Designing an antibody Fv against a Campylobacterales carrier domain-containing protein

Target, the carrier domain-containing protein from Campylobacterales: MKINLLKKEEKMETKIIKIASELFESNITIESKIGDVENWDSLGQINLFMAIESDLGLSFDPDDVIANDTIKKIIELIDRNKL

Starting Fv, with VH and VL each numbered sequentially: VH: EVKLHQSGAELVNPGASVKISCKAPGYTFTRQAIEWVKQRPGHGLEWIGEIQPKKGKTNYNEKFKDKATFTADTSSNTAYMQLSSLTSDDSAVYYCAKNIPKYWGQGTTVTVSS VL: DIELTQSPSSMYASLGERVTITCKASQDISDILNWFQQKPGKSPKTLIYHTDILQDGVPSRFSGSGSGQDYSLIISSLEFEDMGIYYCLQRYRRGQTFGGGTKLELK

Co-folded model of the target and the binder:
């Protein structure tokens, strides 16, 4: 019996929401921003970008870590950095 | 294992208000939001909203923003939901919940007399 | 607001049967969907989050799948203790919404 494995392509937004939700142990929506959950404070913002860097193999400038404080901004940042 | 304890059943008059409590263990109270859920017979589950206990930041389902008010007291590790201007439509079981939610209170039955 | 439509609204099934319960969203919710079980007289219990991640302590006969707007909860071999009402919940957008529920009864 031949089984075709259908690879589910995960959207960037799904990946980022899942990473944040796991890190903060909280529900994260596409509209979520810094301060929306208890653990997403200034330290949490740094930890979030570190988790994204680790999981996706990316690297971010410190200014981008500070500036991109919503789920949508983070996704837009990642999309902008594609060549 | 996190246990959430809710206050007991309430029988109230139309037009009155009621305040339901939800106590969490101190080590987890501020780690995640306290969420509130309504269950009426025949209407399933409805998300009412949430409160971030440390900051007091609230997020309400638009349907309930004029009905429910959330507060939290970190000194007693207790969250509260006040329901105002009660009608028969407010008769339901109300749950508190935490963490995605992963943990649920036992429920508080509110009965609005006719 | 995102509407979730569960199917069927109720069903009967036999012990050992494979059961599938579906949840259709009115728009793409990017896999941010949870499943809950509620037994009579009890609080809801979380089974699955983010479509297919099984909560600790939930039997492996439960699984979830789906993407986009179409999601399923699967019980591979129904047991007596699985009787109850099953709900889906979207947590992708603010104003999070539950499905209407599926009542599962044993024949």
């Amino acid at each position: 019996m031949k089984i075709n494995l259908l690879k589910k392509e995960e959207k960037m937004e799904t990946k980022i929401i899942k990473i944040a939700s796991e890190l903060f142990e909280s529900n994260i929506t596409i509209e979520s921003k810094i301060g929306d959950v208890e653990n997403w404070d200034s330290l949490g913002q740094i930890n979030l970008f570190m988790a994204i860097e680790s999981d996706l193999g990316l690297s971010f400038d410190p200014d981008d870590v500070i500036a991109n404080d919503t789920i949508k901004k983070i996704i837009e940042l990642i999309d902008r950095n594609k060549l | 294992e996190v246990k959430l304890h809710q206050s007991g059943a309430e029988l109230v008059n139309p037009g009155a208000s009621v305040k339901i409590s939800c106590k969490a263990p101190g080590y987890t109270f501020t780690r995640q939001a306290i969420e509130w859920v309504k269950q009426r017979p025949g209407h399933g589950l409805e998300w009412i909203g949430e409160i971030q206990p440390k900051k007091g930041k609230t997020n309400y389902n638009e349907k309930f923003k004029d009905k429910a008010t959330f507060t939290a007291d970190t000194s007693s590790n207790t969250a509260y939901m006040q329901l105002s201007s009660l009608t028969s439509d407010d008769s339901a079981v109300y749950y508190c919940a935490k963490n995605i939610p992963k943990y649920w209170g036992q429920g508080t039955t509110v009965t609005v007399s006719s | 607001d995102i509407e979730l439509t569960q199917s069927p609204s109720s069903m009967y099934a036999s012990l050992g049967e494979r059961v599938t319960i579906t949840c259709k969203a009115s728009q793409d919710i990017s896999d941010i969907l949870n499943w809950f079980q509620q037994k009579p007289g009890k609080s809801p219990k979380t089974l699955i989050y983010h479509t297919d991640i099984l909560q600790d302590g939930v039997p492996s006969r439960f699984s979830g799948s789906g993407s986009g707007q179409d999601y399923s909860l699967i019980i591979s071999s129904l047991e007596f203790e699985d009787m109850g009402i099953y709900y889906c919940l979207q947590r992708y957008r603010r104003g999070q919404t539950f499905g209407g529920g599926t009542k599962l009864e044993l024949k």

Every structure and outcome described here is a model's prediction, not an experimental finding.

1. The first variant combines R to W at VH position 31 with Y to T at VL position 92, and is expected to be a much weaker binder. Originally, VH R31 forms a salt bridge with target E25, while VL Y92 lies against target E13, I17 and I30. The variant cannot be placed reliably on the target, and neither replacement can be blamed alone. The starting Fv remains the working design.

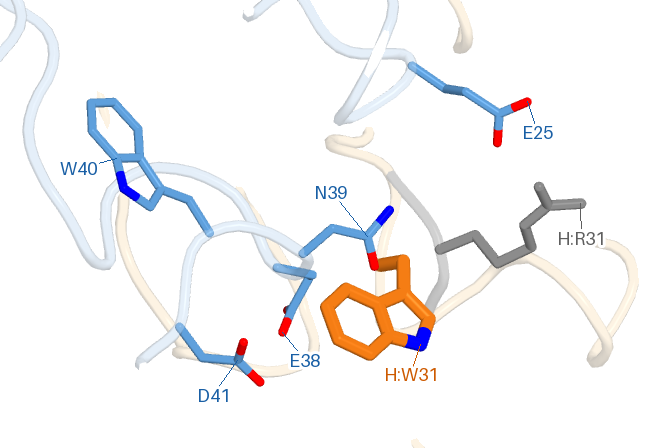
R to W at VH position 31, overlaid on the earlier pose, with the old side chain gray, the new one orange and target E25, E38, N39, W40 and D41 blue. Dashes in these pictures mark polar contacts in a single prediction; only those that persist from model to model count as bonds in the text.

2. R to K at VH position 31, together with Q to N at VH position 32, is expected to help. In this loop, CDR-H1, K31 keeps the salt bridge to target E25 and adds a hydrogen bond from its backbone to target N39. Where Q32 only grazes the target, the shorter N32 hydrogen-bonds to the backbone of target E25. VH Q52 loses some contact with target D36. The pair shares the credit, and both enter the working design.

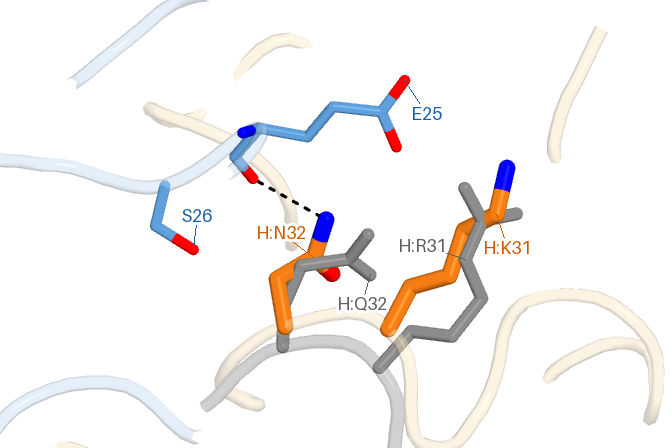
R to K at VH position 31 and Q to N at VH position 32, with target E25 and S26.

3. With I to M at VH position 100, the Fv is predicted to bind more tightly. Isoleucine in this CDR-H3 position rests on target S26, whereas methionine reaches both S26 and N27, probably because it is longer and more flexible. M100 is carried forward.

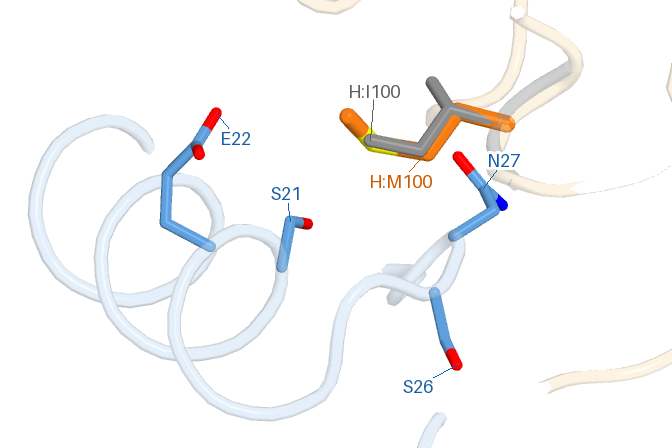
I to M at VH position 100, with target S21, E22, S26 and N27.

4. N to R at VH position 32 is predicted to be very harmful. Arginine keeps the bond to the backbone of target E25 and adds packing and a salt bridge there. Meanwhile, VH K31 loses its bond to target N39, and VH N99 its contact with E25. The larger side chain may unsettle its neighbours at a cost the new salt bridge cannot repay. N32 stays.

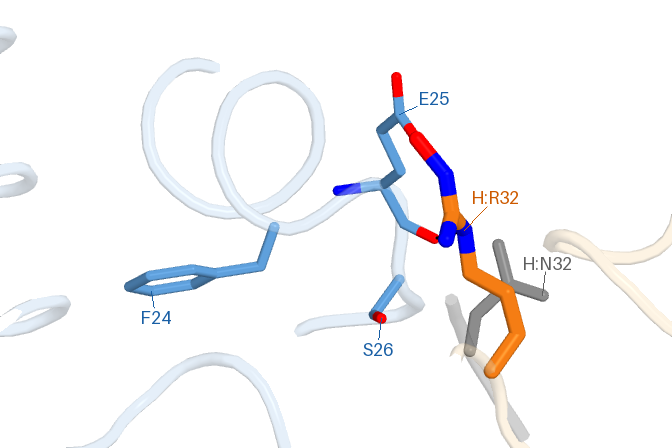
N to R at VH position 32, with target F24, E25 and S26.

5. A variant pairing R to F at VL position 91 with R to W at VL position 93 underperforms in silico. Both CDR-L3 rings still touch the target, but position 91 loses its backbone hydrogen bond to target N27, and position 93 its salt bridge to target E31. The backbone of VL R94 also releases E31. Aromatic contact seems a poor exchange for these polar links, and neither replacement is kept.

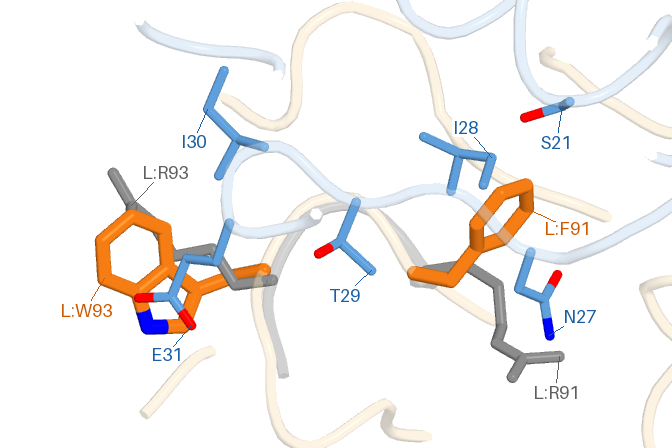
R to F at VL position 91 and R to W at VL position 93, with target residues including N27, I30 and E31.

6. D to Y at VL position 31 is expected to hurt. Tyrosine preserves this CDR-L1 contact with target T14 and removes a negative charge near target E10, while VL D52 gains a salt bridge to target K7. These changes look favorable, so they do not explain the result. D31 remains.

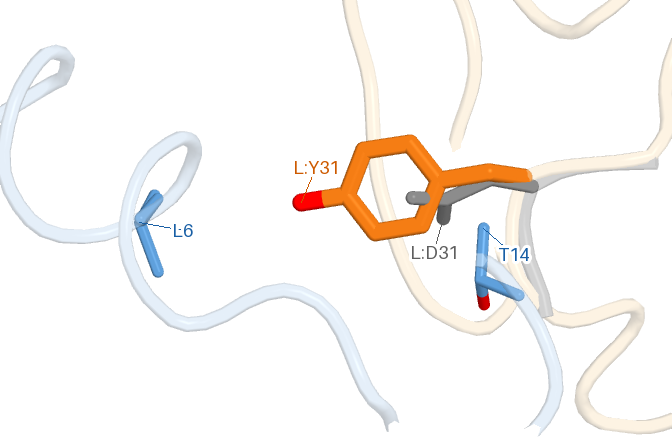
D to Y at VL position 31, with target L6 and T14.

7. After Y to H at VL position 92, the Fv is predicted to bind far more weakly. Tyrosine covers target E13, I17 and I30, hydrogen-bonds to E13 and pairs backbone to backbone with I30. Histidine only skims the surface, and new contacts elsewhere, with target S21 and K18, do not compensate. Its smaller, more polar ring probably fills this hydrophobic patch poorly. Y92 stays.

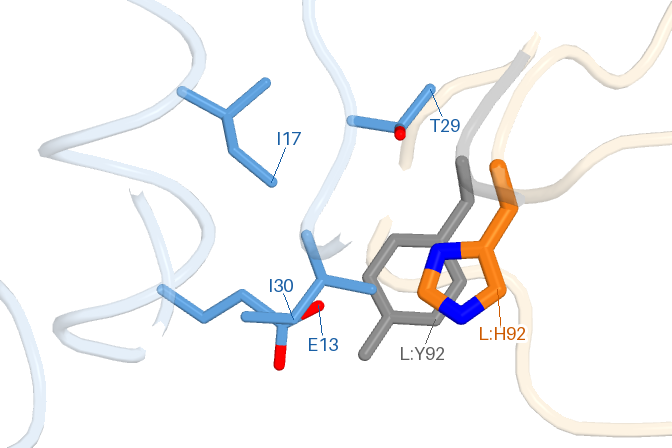
Y to H at VL position 92, with target E13, I17, T29 and I30.

8. Y to F at VL position 92 is predicted to be harmless. Phenylalanine lacks the hydroxyl that bonds to target E13, but retains the packing and the backbone pairing with target I30. Set beside histidine, this suggests that the large hydrophobic ring matters more than the hydroxyl. With no gain, the working design keeps tyrosine.

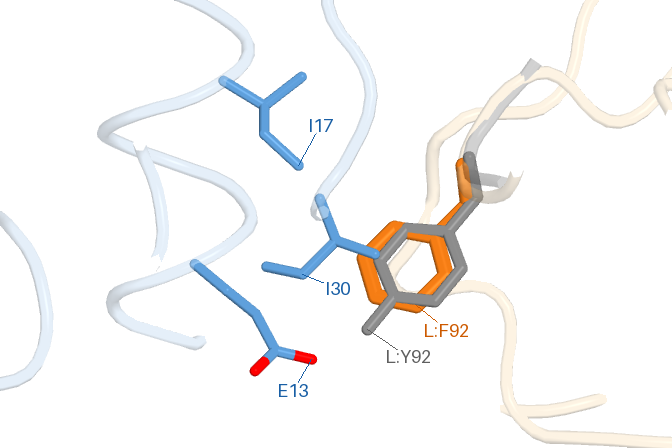
Y to F at VL position 92, with target E13, I17 and I30.

9. The variant with S to H at VL position 30 is expected to be a weaker binder. The backbone bond to target T14 survives, but serine's hydrogen bond to target E13 disappears, and VL Y92 no longer rests against E13. Histidine may be too bulky for this spot, and serine is retained.

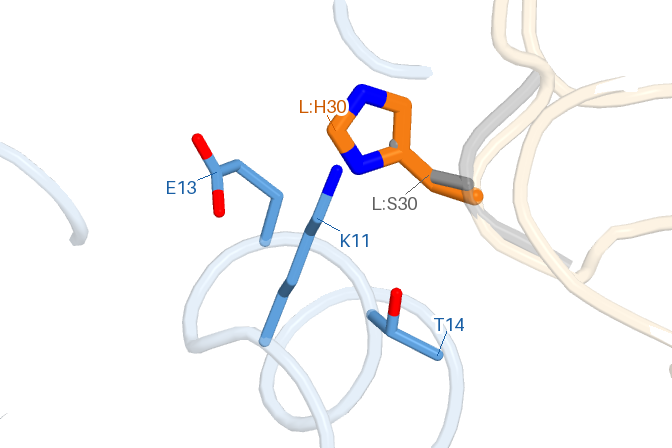
S to H at VL position 30, with target K11, E13 and T14.

10. K to R at VH position 57 leaves predicted binding about the same. Either CDR-H2 residue forms a salt bridge with target D36, bonds to the backbone of target G35 and sits near the like charge of target K33. Arginine's extra contact with D36 brings no evident benefit, so lysine stays.

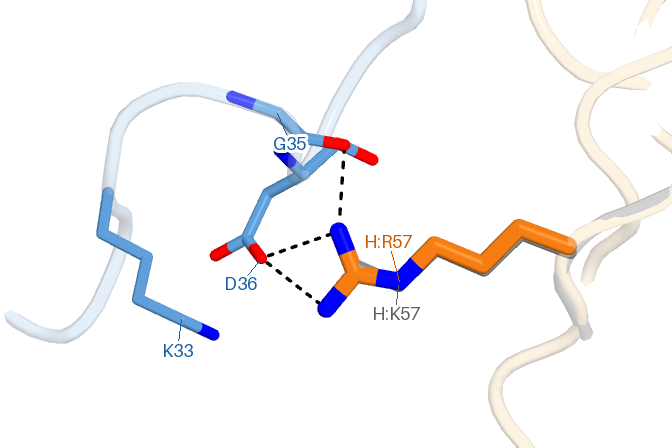
K to R at VH position 57, with target K33, G35 and D36.

11. D to E at VL position 31 is expected to make little difference. Both acids touch target T14 and lie close to target E10. Given the tyrosine result, the position may prefer an acidic or less bulky side chain. The working design is unchanged.

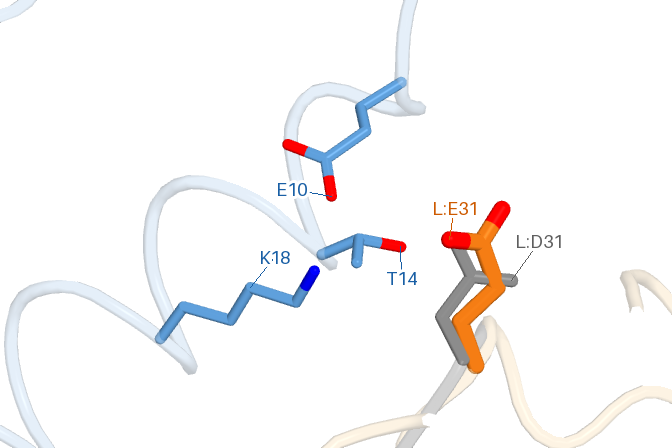
D to E at VL position 31, with target E10, T14 and K18.

12. Combining P to E at VH position 53 with R to K at VL position 91 is expected to hurt badly. The proline brushes target E38, whereas the glutamate finds no stable partner. The lysine still touches target N27 but lacks the backbone bond to it. VH Q52 and N99 also lose packing against target E38 and E25, respectively. Removing proline may loosen CDR-H2, but the two effects cannot be separated, and both replacements are dropped.

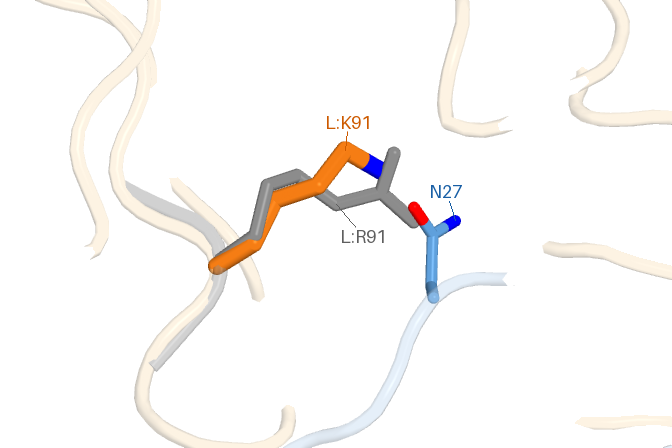
R to K at VL position 91, with target N27.

13. K to R at VH position 102 is predicted to be neutral. Neither side chain makes lasting contact with the target, and the charge is conserved, which plausibly accounts for the result. Lysine remains.

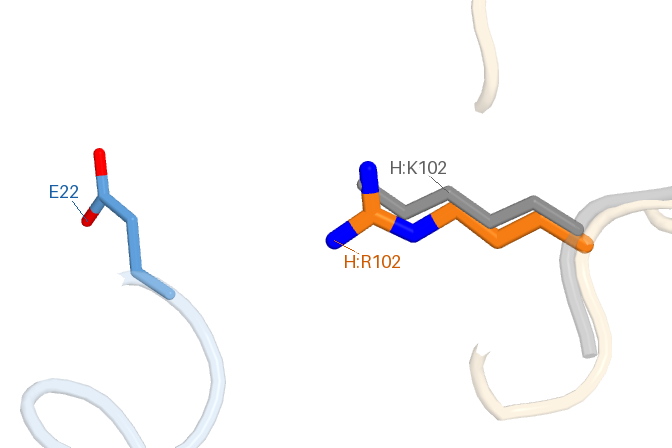
K to R at VH position 102, with target E22.

14. The variant with R to K at VL position 94 roughly matches the working design in silico. Lysine keeps the backbone bond and packing with target E31. It gives up a salt bridge to target D36 but also escapes the positive charge of target K33, so the effects may cancel. Arginine is kept.

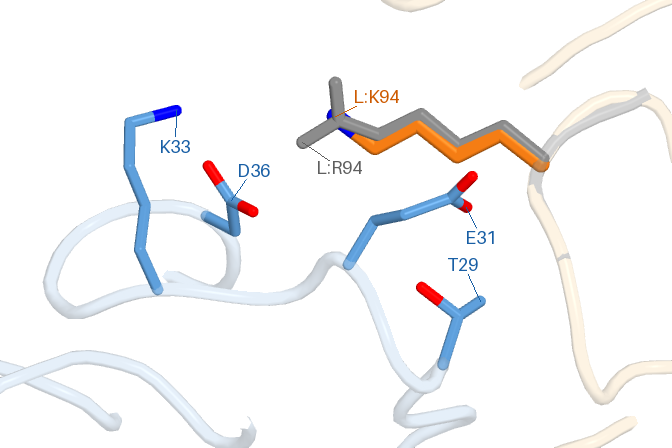
R to K at VL position 94, with target T29, E31, K33 and D36.

15. With R to G at VL position 91, the variant outperforms the working design in silico. Glycine gives up arginine's packing against target N27 yet holds the backbone hydrogen bond, which both the phenylalanine and lysine double variants lose. The backbone may be what counts here, with glycine perhaps easing crowding or loop strain, although no new contact explains the gain. G91 joins the working design.

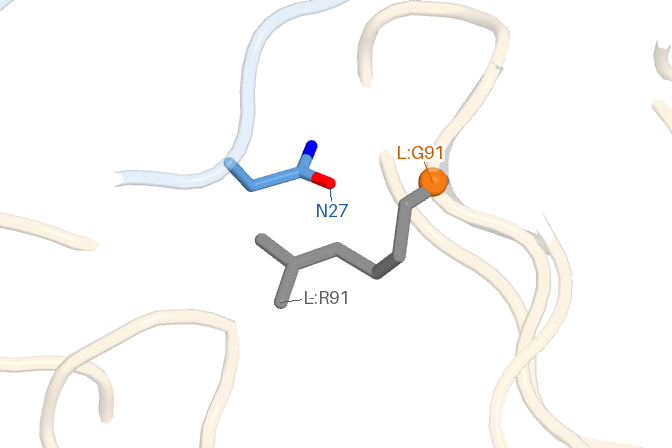
R to G at VL position 91, with target N27.

16. R to H at VL position 93 is predicted to be harmless, though no improvement. A hydrogen bond replaces the salt bridge to target E31, and packing shifts from target I30 to E31. Relief of the repulsion from target K72 may offset any loss. Arginine stays.

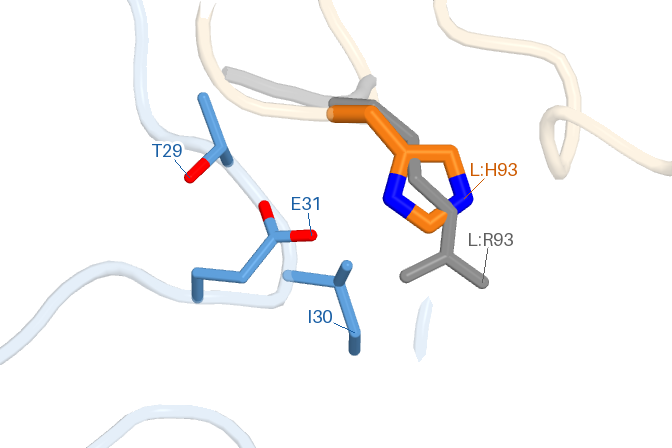
R to H at VL position 93, with target T29, I30 and E31.

17. N to G at VH position 32, with I to T at VL position 32, severely underperforms in silico. Glycine loses the bond to the backbone of target E25, and the smaller, polar threonine hardly reaches target I17, on which isoleucine rests. VH K31 also loses its bond to target N39, and VH M100 its contact with target N27. Either replacement could be responsible, and neither is kept.

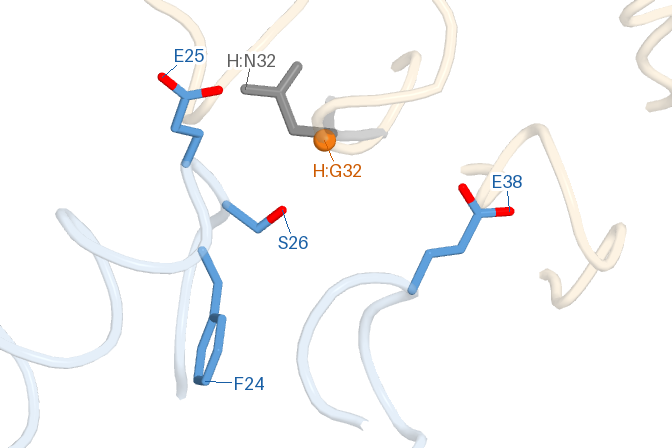
N to G at VH position 32, with target F24, E25, S26 and E38.

18. N to S at VH position 99 is expected to neither help nor hurt. The shorter serine largely withdraws from target E25. The links from VH K31 to target N39 and VH M100 to target N27 also lapse, while VH K55 gains contact with target E38. None of the lost contacts therefore seems essential. N99 is retained.

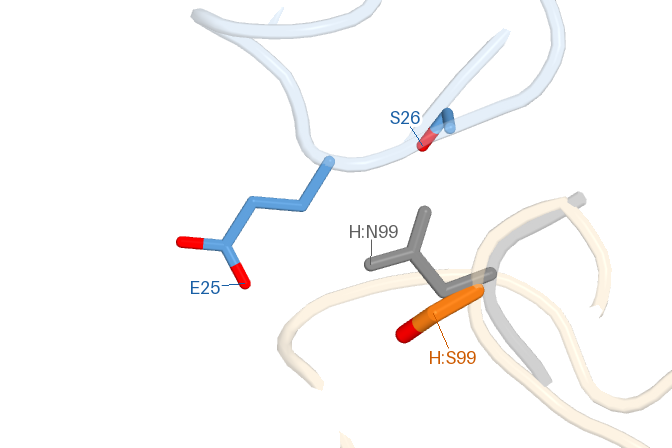
N to S at VH position 99, with target E25 and S26.

The best design is variant 15, which carries VH K31, VH N32, VH M100 and VL G91 and is predicted to bind far more tightly than the starting Fv.

Its sequence: VH: EVKLHQSGAELVNPGASVKISCKAPGYTFTKNAIEWVKQRPGHGLEWIGEIQPKKGKTNYNEKFKDKATFTADTSSNTAYMQLSSLTSDDSAVYYCAKNMPKYWGQGTTVTVSS VL: DIELTQSPSSMYASLGERVTITCKASQDISDILNWFQQKPGKSPKTLIYHTDILQDGVPSRFSGSGSGQDYSLIISSLEFEDMGIYYCLQGYRRGQTFGGGTKLELK

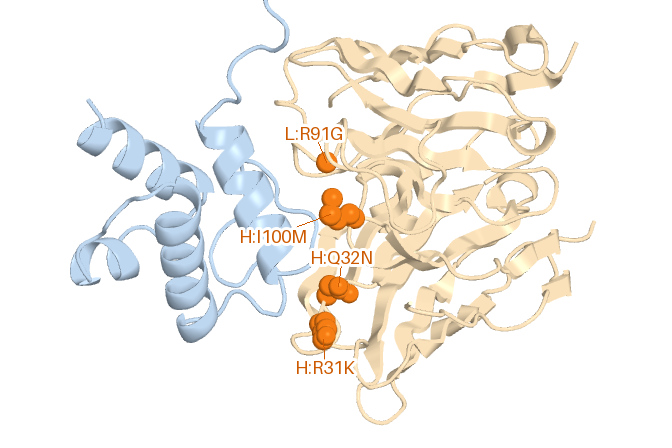
The whole final complex, with the target pale blue, the binder pale orange and the side chains that differ from the start as orange spheres.

In VL, the predictions favor a large hydrophobic ring, Y or F, at position 92 against target E13, I17 and I30, with VL I32 also covering I17. They favor a small hydrogen-bonding serine at VL 30, an acid at VL 31, and glycine at VL 91, whose backbone bonds to target N27. VL 93 and 94 engage target E31 and tolerate histidine and lysine, respectively.

In VH, they favor K31 together with N32, which reaches the backbone of target E25, and a flexible methionine at position 100 across target S26 and N27. CDR-H2 meets the target's acidic D36 to E38 stretch through Q52, the backbones of K54 and K55, and either K or R at position 57.

The predictions argue against arginine at VH 32, histidine at VL 30 or 92, and tyrosine at VL 31. On the less direct evidence of paired replacements, they also discourage trading the polar links of CDR-L3 for aromatic bulk, or shrinking position 32 in both chains at once.